Biochemist: What surface does this antibody Fv cover on its target, an addiction module antidote protein from Alphaproteobacteria?

The target sequence: MSNKIELTTFDAVEAAKDPAVQIELLNMAWEDGNSEAITHALSVIAKARGMSATAEEAGITRPALYKALSEKGNPSLSSLLGIMRALGVKADFHLA

The starting Fv: VH: QVQLQESGAEVMKPGASVKISCKATGYIPKSLYIEWMKQRPGGGLEYIGEIIIVKGTAYYNEKFKGKATFTADTSSNTAYMQLSSLTSEDSAVYYCARLVNYNKYWGQGTTLTVSS VL: DIELTQSPATLSVTPGDSVSLSCRASQSVYNGLHWYQQKSHEPPRLLIKYASTRDSGIPSRFSGSGSGTDFTLSINSVETEDFGMYFCGQDLTDHLTFGGGTKLEIK

Structural biologist: It covers a helix, loop and second helix spanning Lys47 to Tyr66, plus Val13. Antibody residues are marked heavy or light and numbered sequentially along each chain; unmarked residues are the target's. All structures and binding effects here are predictions, so experiments might disagree.

Biochemist: Each trial builds on the baseline, the best design so far. What does heavy I52D + heavy Y59N + light D91G do?

Structural biologist: Heavy Ile52 lies against Ile60 and Thr61, heavy Tyr59 meets Pro63, and light Asp91 hydrogen-bonds to Ser52. The combination is predicted to be damaging and is dropped. No reliable pose emerges, and no single substitution can be blamed.

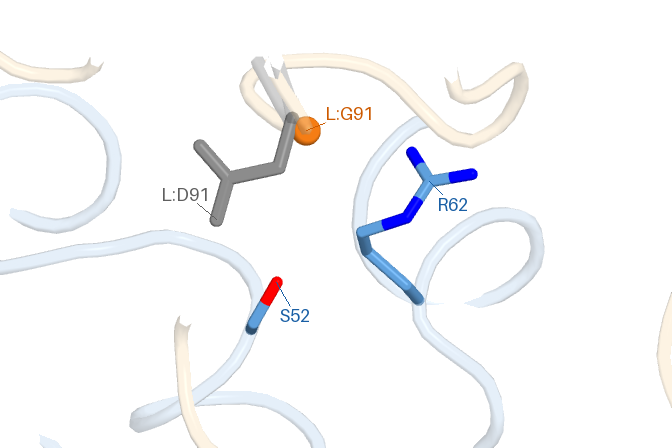
Light D91G overlaid on the earlier pose near Ser52 and Arg62, with old side chains gray, new orange and target residues blue. The close-ups each come from a single predicted structure, whose polar contacts are dashed; the text follows the consensus of the predictions, so the two can differ.

Biochemist: And heavy Y33W?

Structural biologist: The tyrosine contacts Glu56 and Ile60, hydrogen-bonding to the latter's backbone. Tryptophan is expected to hurt, so tyrosine stays. The pose becomes uncertain; perhaps the larger ring fits poorly.

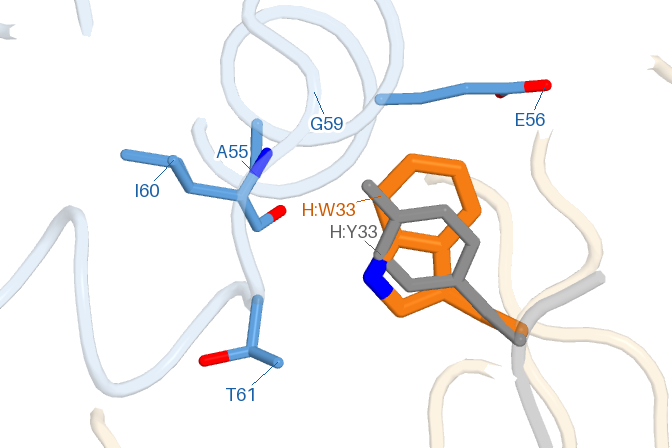
Heavy Y33W near Glu56 and Ile60.

Biochemist: What about light N31S?

Structural biologist: The asparagine only grazes Ala48. Serine is predicted to be tolerated, but ties leave the baseline unchanged. It just brushes Glu14 and Lys17, suggesting a peripheral position.

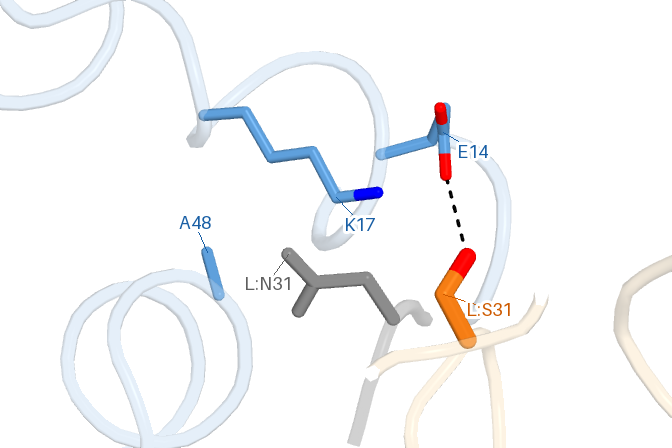
Light N31S with Glu14, Lys17 and Ala48.

Biochemist: How does light D94E fare?

Structural biologist: The aspartate rests on Pro63 and Tyr66, its backbone bonding to Arg62. This is a predicted gain and becomes the baseline. Glutamate trades Pro63 for a salt bridge with Lys67, probably through its extra methylene's reach. Light Asp91 also adds a backbone hydrogen bond to Arg62.

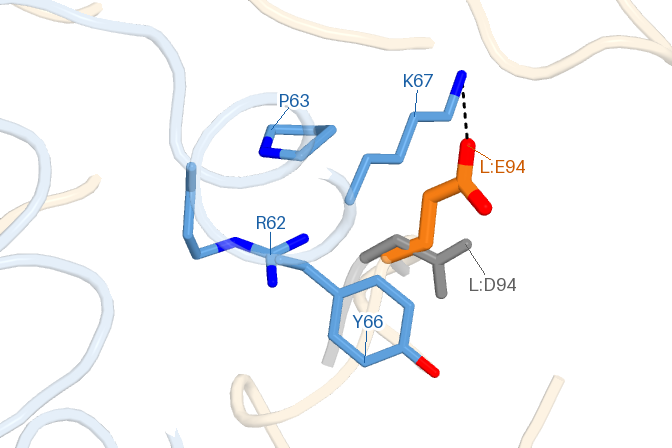
Light D94E with Arg62, Tyr66 and Lys67.

Biochemist: And heavy Y33K + E50H + Y59W?

Structural biologist: Heavy Tyr33 bonds to the Ala55 and Ile60 backbones, and heavy Glu50 to Arg62's, while heavy Tyr59 covers Thr61 and Pro63. The variant is predicted to bind worse and is discarded. In a different pose, histidine and tryptophan lack stable contacts. Lysine bonds to Ser52 but approaches Arg62, which may repel it.

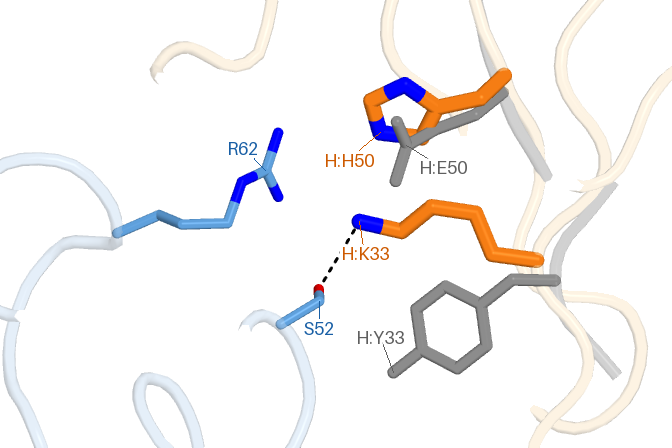
Heavy Y33K + E50H near Ser52 and Arg62, with the old binder overlaid on the new pose.

Biochemist: What of heavy S31Y + heavy Y33V + light H95D?

Structural biologist: Heavy Tyr33 makes those backbone bonds, while heavy Ser31 skims Glu56 and light His95 skims Arg62. Together the substitutions are expected to help, and all carry forward. Heavy Tyr31 settles on Gly59 and heavy Val100 on Ala53, while heavy Val33 and light Asp95 hardly engage. The new packing may outweigh the lost bonds.

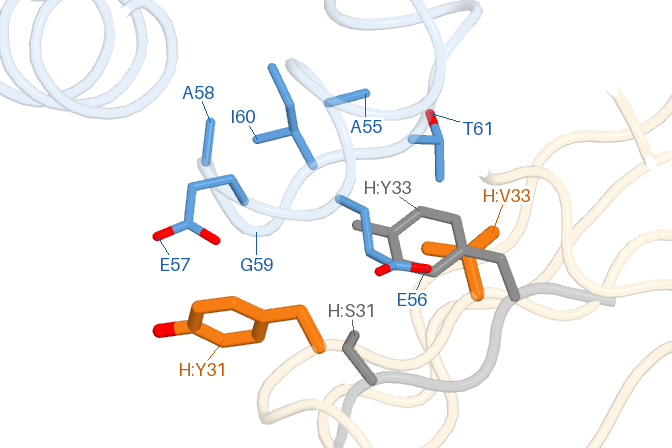
Heavy S31Y + Y33V near Glu56, Gly59 and Ile60.

Biochemist: What happens with heavy I52N?

Structural biologist: Isoleucine sits against Ile60 and Thr61. The predicted effect is neutral, so it stays. Asparagine makes little contact, but the pose shifts and heavy Glu50 gains a salt bridge with Arg62, possibly offsetting losses elsewhere.

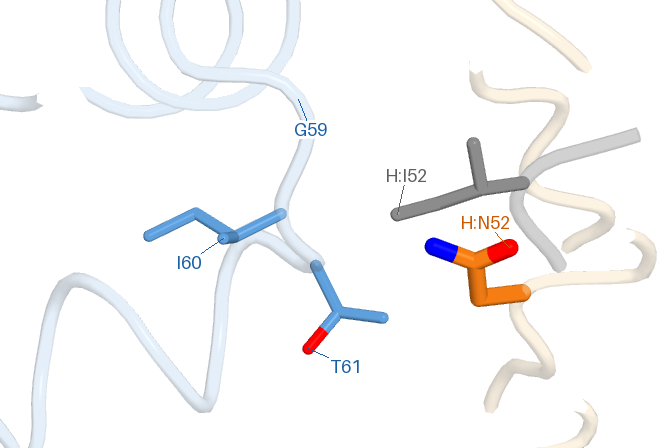
Heavy I52N beside Gly59, Ile60 and Thr61.

Biochemist: And heavy E50W?

Structural biologist: Glutamate touches Thr61 and Pro63 and hydrogen-bonds to Arg62's backbone. The predicted loss is large, and the baseline stands. No dependable pose results; tryptophan probably crowds this spot and cannot accept that hydrogen bond.

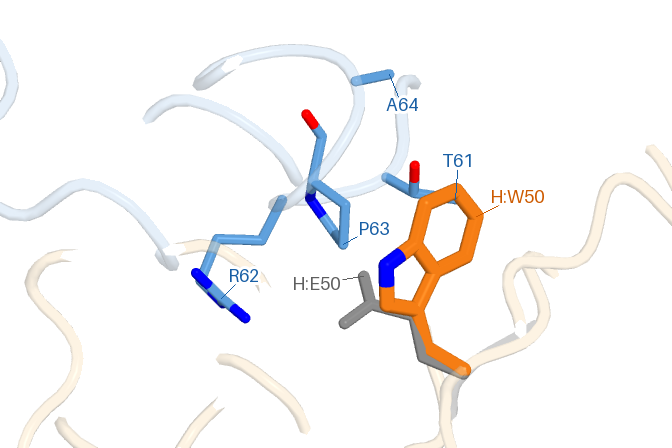
Heavy E50W overlaid on the earlier pose near Thr61, Arg62 and Pro63.

Biochemist: How about heavy R98Y?

Structural biologist: Arginine forms a salt bridge with Glu56. Tyrosine is predicted to be tolerated, without being adopted. It lies against Glu56 and hydrogen-bonds to it, so the charge seems dispensable.

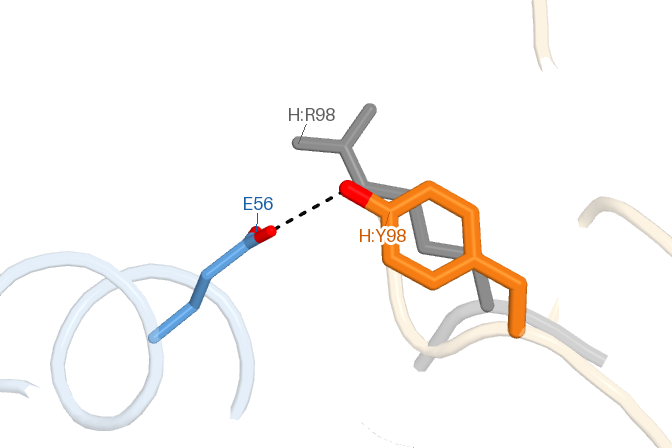
Heavy R98Y beside Glu56.

Biochemist: What does heavy I52T do?

Structural biologist: It replaces the isoleucine on Ile60 and Thr61, is expected to hurt badly, and is dropped. Threonine retains only Ile60. That hardly explains the size of the loss, since asparagine touches less and is tolerated.

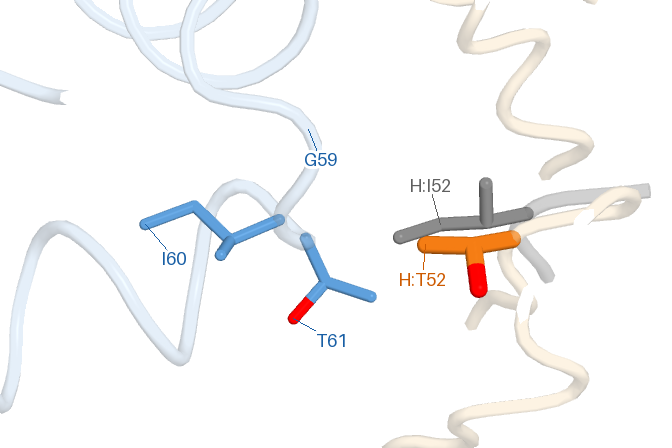
Heavy I52T beside Ile60 and Thr61.

Biochemist: And light E94V?

Structural biologist: In this baseline, glutamate meets Pro63 and Tyr66, its backbone bonding to Arg62. Valine is predicted to be damaging, so glutamate remains. Those contacts survive, but light Asp91 loses its bonds to Ser52 and Arg62 while gaining one to Tyr66, suggesting an indirect cost.

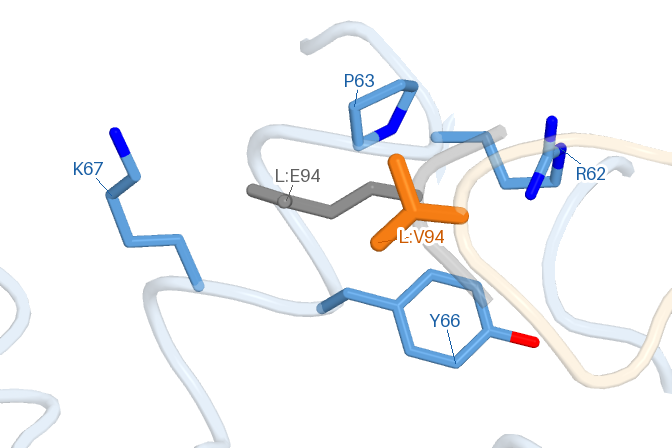
Light E94V with Arg62, Pro63 and Tyr66.

Biochemist: What about heavy I52R?

Structural biologist: Again the starting contacts are Ile60 and Thr61. This variant is predicted to bind far worse and is set aside. Arginine finds no lasting partner, the pose shifts, and heavy Lys55 and heavy Val100 lose contacts. The long, charged side chain may not fit against the loop.

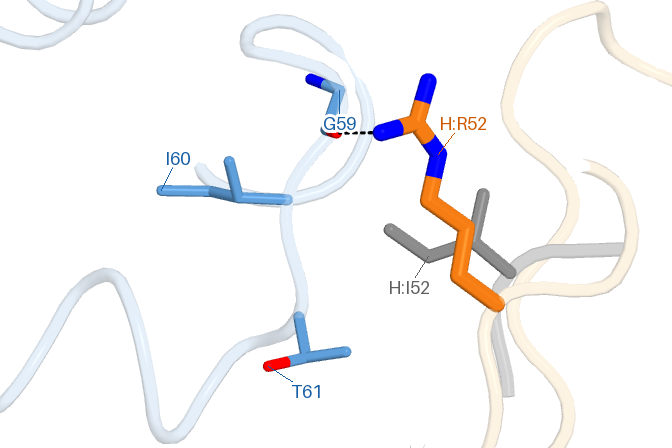
Heavy I52R beside Gly59, Ile60 and Thr61.

Biochemist: And heavy L99F + light L92V + light T93G?

Structural biologist: Heavy Leu99 grazes Ser52, light Leu92 contacts Lys47, and light Thr93's backbone bonds to Arg62. The set is predicted to be advantageous and joins the baseline. Both light contacts persist, heavy Phe99's backbone bonds to Ser52, and light Tyr30 reaches Ala16. The loops may seat better, though no substitution is isolated.

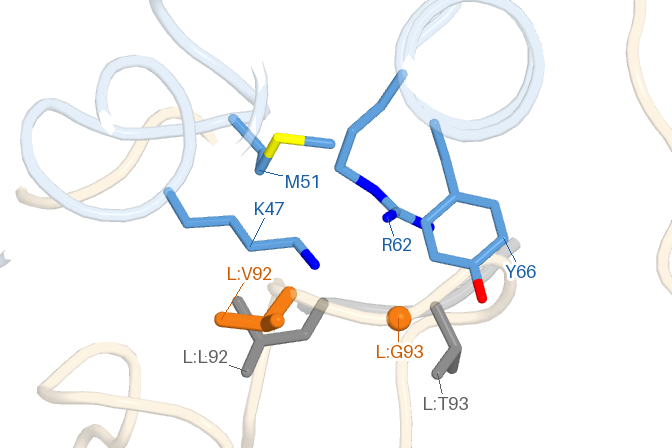
Light L92V + T93G near Lys47 and Arg62.

Biochemist: How does heavy K104R fare?

Structural biologist: Lysine has no consistent target contact. Arginine brings a predicted gain and is kept. Its guanidinium group probably suits Ser52, to which it now hydrogen-bonds. Heavy Phe99 and heavy Tyr102 also meet Ala53, although heavy Arg98 loses its salt bridge.

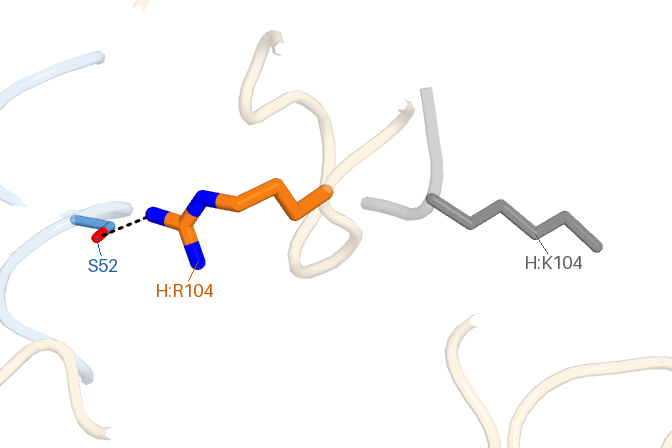
Heavy K104R near Ser52, with the old binder overlaid on the new pose.

Biochemist: What of heavy Y31I + heavy Y59D + light D91N?

Structural biologist: The existing residues contact Gly59, Pro63 and Ser52, respectively. The result is a predicted loss, so none is kept. Those contacts remain, and heavy Asp59 even bonds to Thr61 and pairs with Lys67. However, heavy Arg104 loses its Ser52 bond, which may matter more.

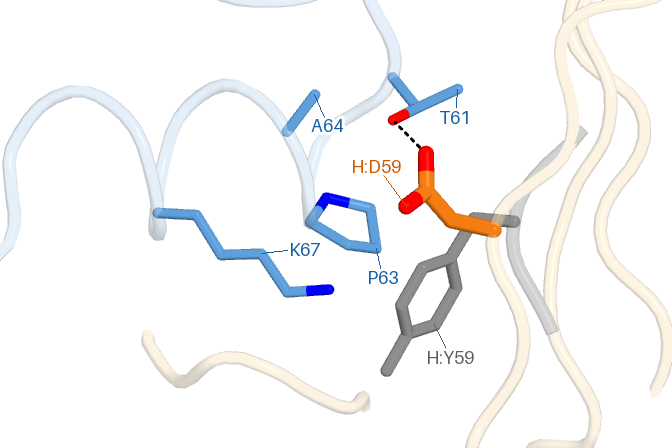
Heavy Y59D with Thr61, Pro63 and Lys67.

Biochemist: And heavy Y31Q + light D91R + light E94M?

Structural biologist: Heavy Tyr31 covers Gly59, light Asp91 bonds to Ser52, and light Glu94 pairs with Lys67. This is predicted to be severely damaging and is discarded. No pose is trustworthy, but removing two acids and adding arginine near Arg62 and Lys67 plausibly spoils the charge match.

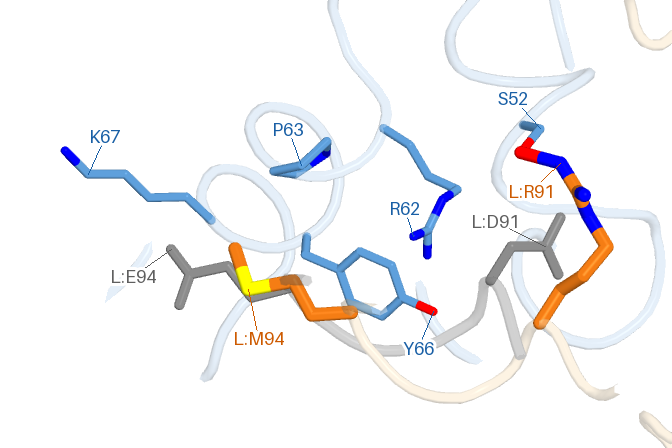
Light D91R + E94M near Ser52, Arg62 and Lys67.

Biochemist: What about heavy Y102R + light S28G + light Y30F?

Structural biologist: Heavy Tyr102 meets Ala53, light Ser28 brushes Val13, and light Tyr30 spans Ala12, Val13, Ala16 and Lys47. Predicted binding is about the same, so the baseline holds. Arginine bonds to Arg49's backbone, glycine makes no stable contact, and phenylalanine covers Ala16, Val44 and Lys47, apparently an even exchange.

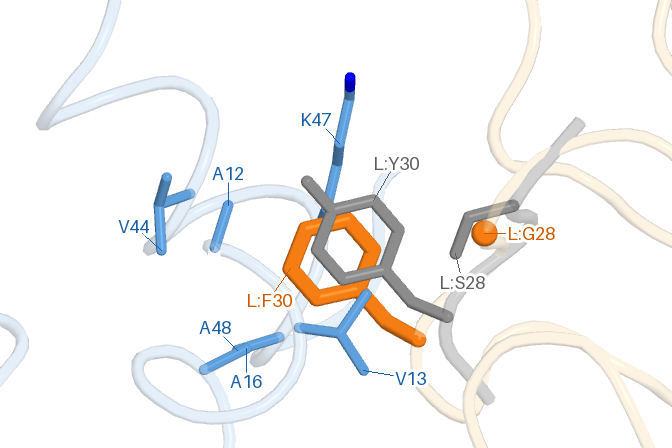
Light S28G + Y30F near Val13, Ala16, Val44 and Lys47.

Biochemist: And heavy Y59S?

Structural biologist: Tyrosine rests on Pro63. Serine is predicted to be tolerated but is not adopted. It touches Pro63 and hydrogen-bonds to Thr61, perhaps compensating for the missing ring.

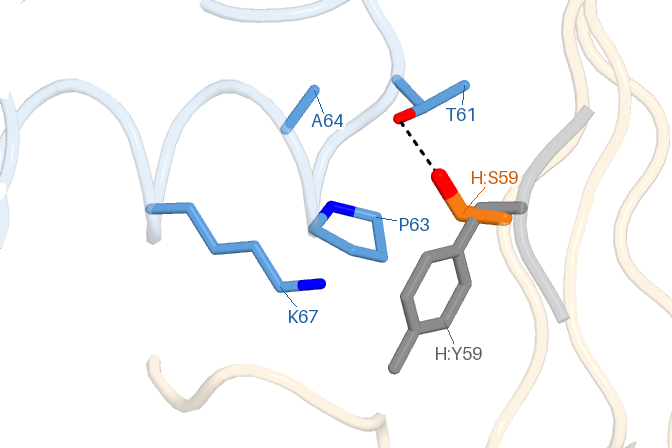
Heavy Y59S with Thr61 and Pro63.

Biochemist: Which design comes out best, and what does this target want?

Structural biologist: It carries heavy S31Y + Y33V + L99F + K104R and light L92V + T93G + D94E + H95D, and is predicted to bind far better than the start.

Its sequence: VH: QVQLQESGAEVMKPGASVKISCKATGYIPKYLVIEWMKQRPGGGLEYIGEIIIVKGTAYYNEKFKGKATFTADTSSNTAYMQLSSLTSEDSAVYYCARFVNYNRYWGQGTTLTVSS VL: DIELTQSPATLSVTPGDSVSLSCRASQSVYNGLHWYQQKSHEPPRLLIKYASTRDSGIPSRFSGSGSGTDFTLSINSVETEDFGMYFCGQDVGEDLTFGGGTKLEIK

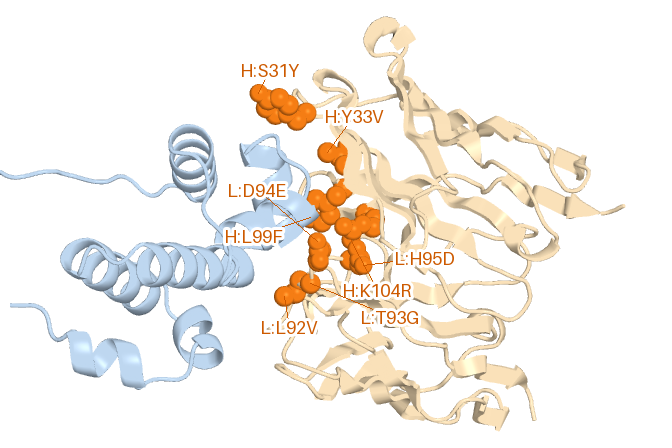
The final complex, with target pale blue, binder pale orange and changed side chains as orange spheres.

Structural biologist: The predictions favor acidic residues around Arg62 and Lys67, particularly glutamates at heavy 50 and light 94, and hydrogen bonds to Ser52 from light Asp91 and heavy Arg104. They favor heavy Ile52 against Ile60 and Thr61, with asparagine tolerated. Aromatics at heavy 31 and heavy 99 cover Gly59 and Ala53, though their support comes only from combined substitutions. Light Tyr30 covers the patch around Ala16, while heavy 59 accepts serine and heavy 98 tyrosine.

They disfavor tryptophan at heavy 33 or heavy 50, threonine or arginine at heavy 52, valine at light 94, and combinations that remove light Asp91.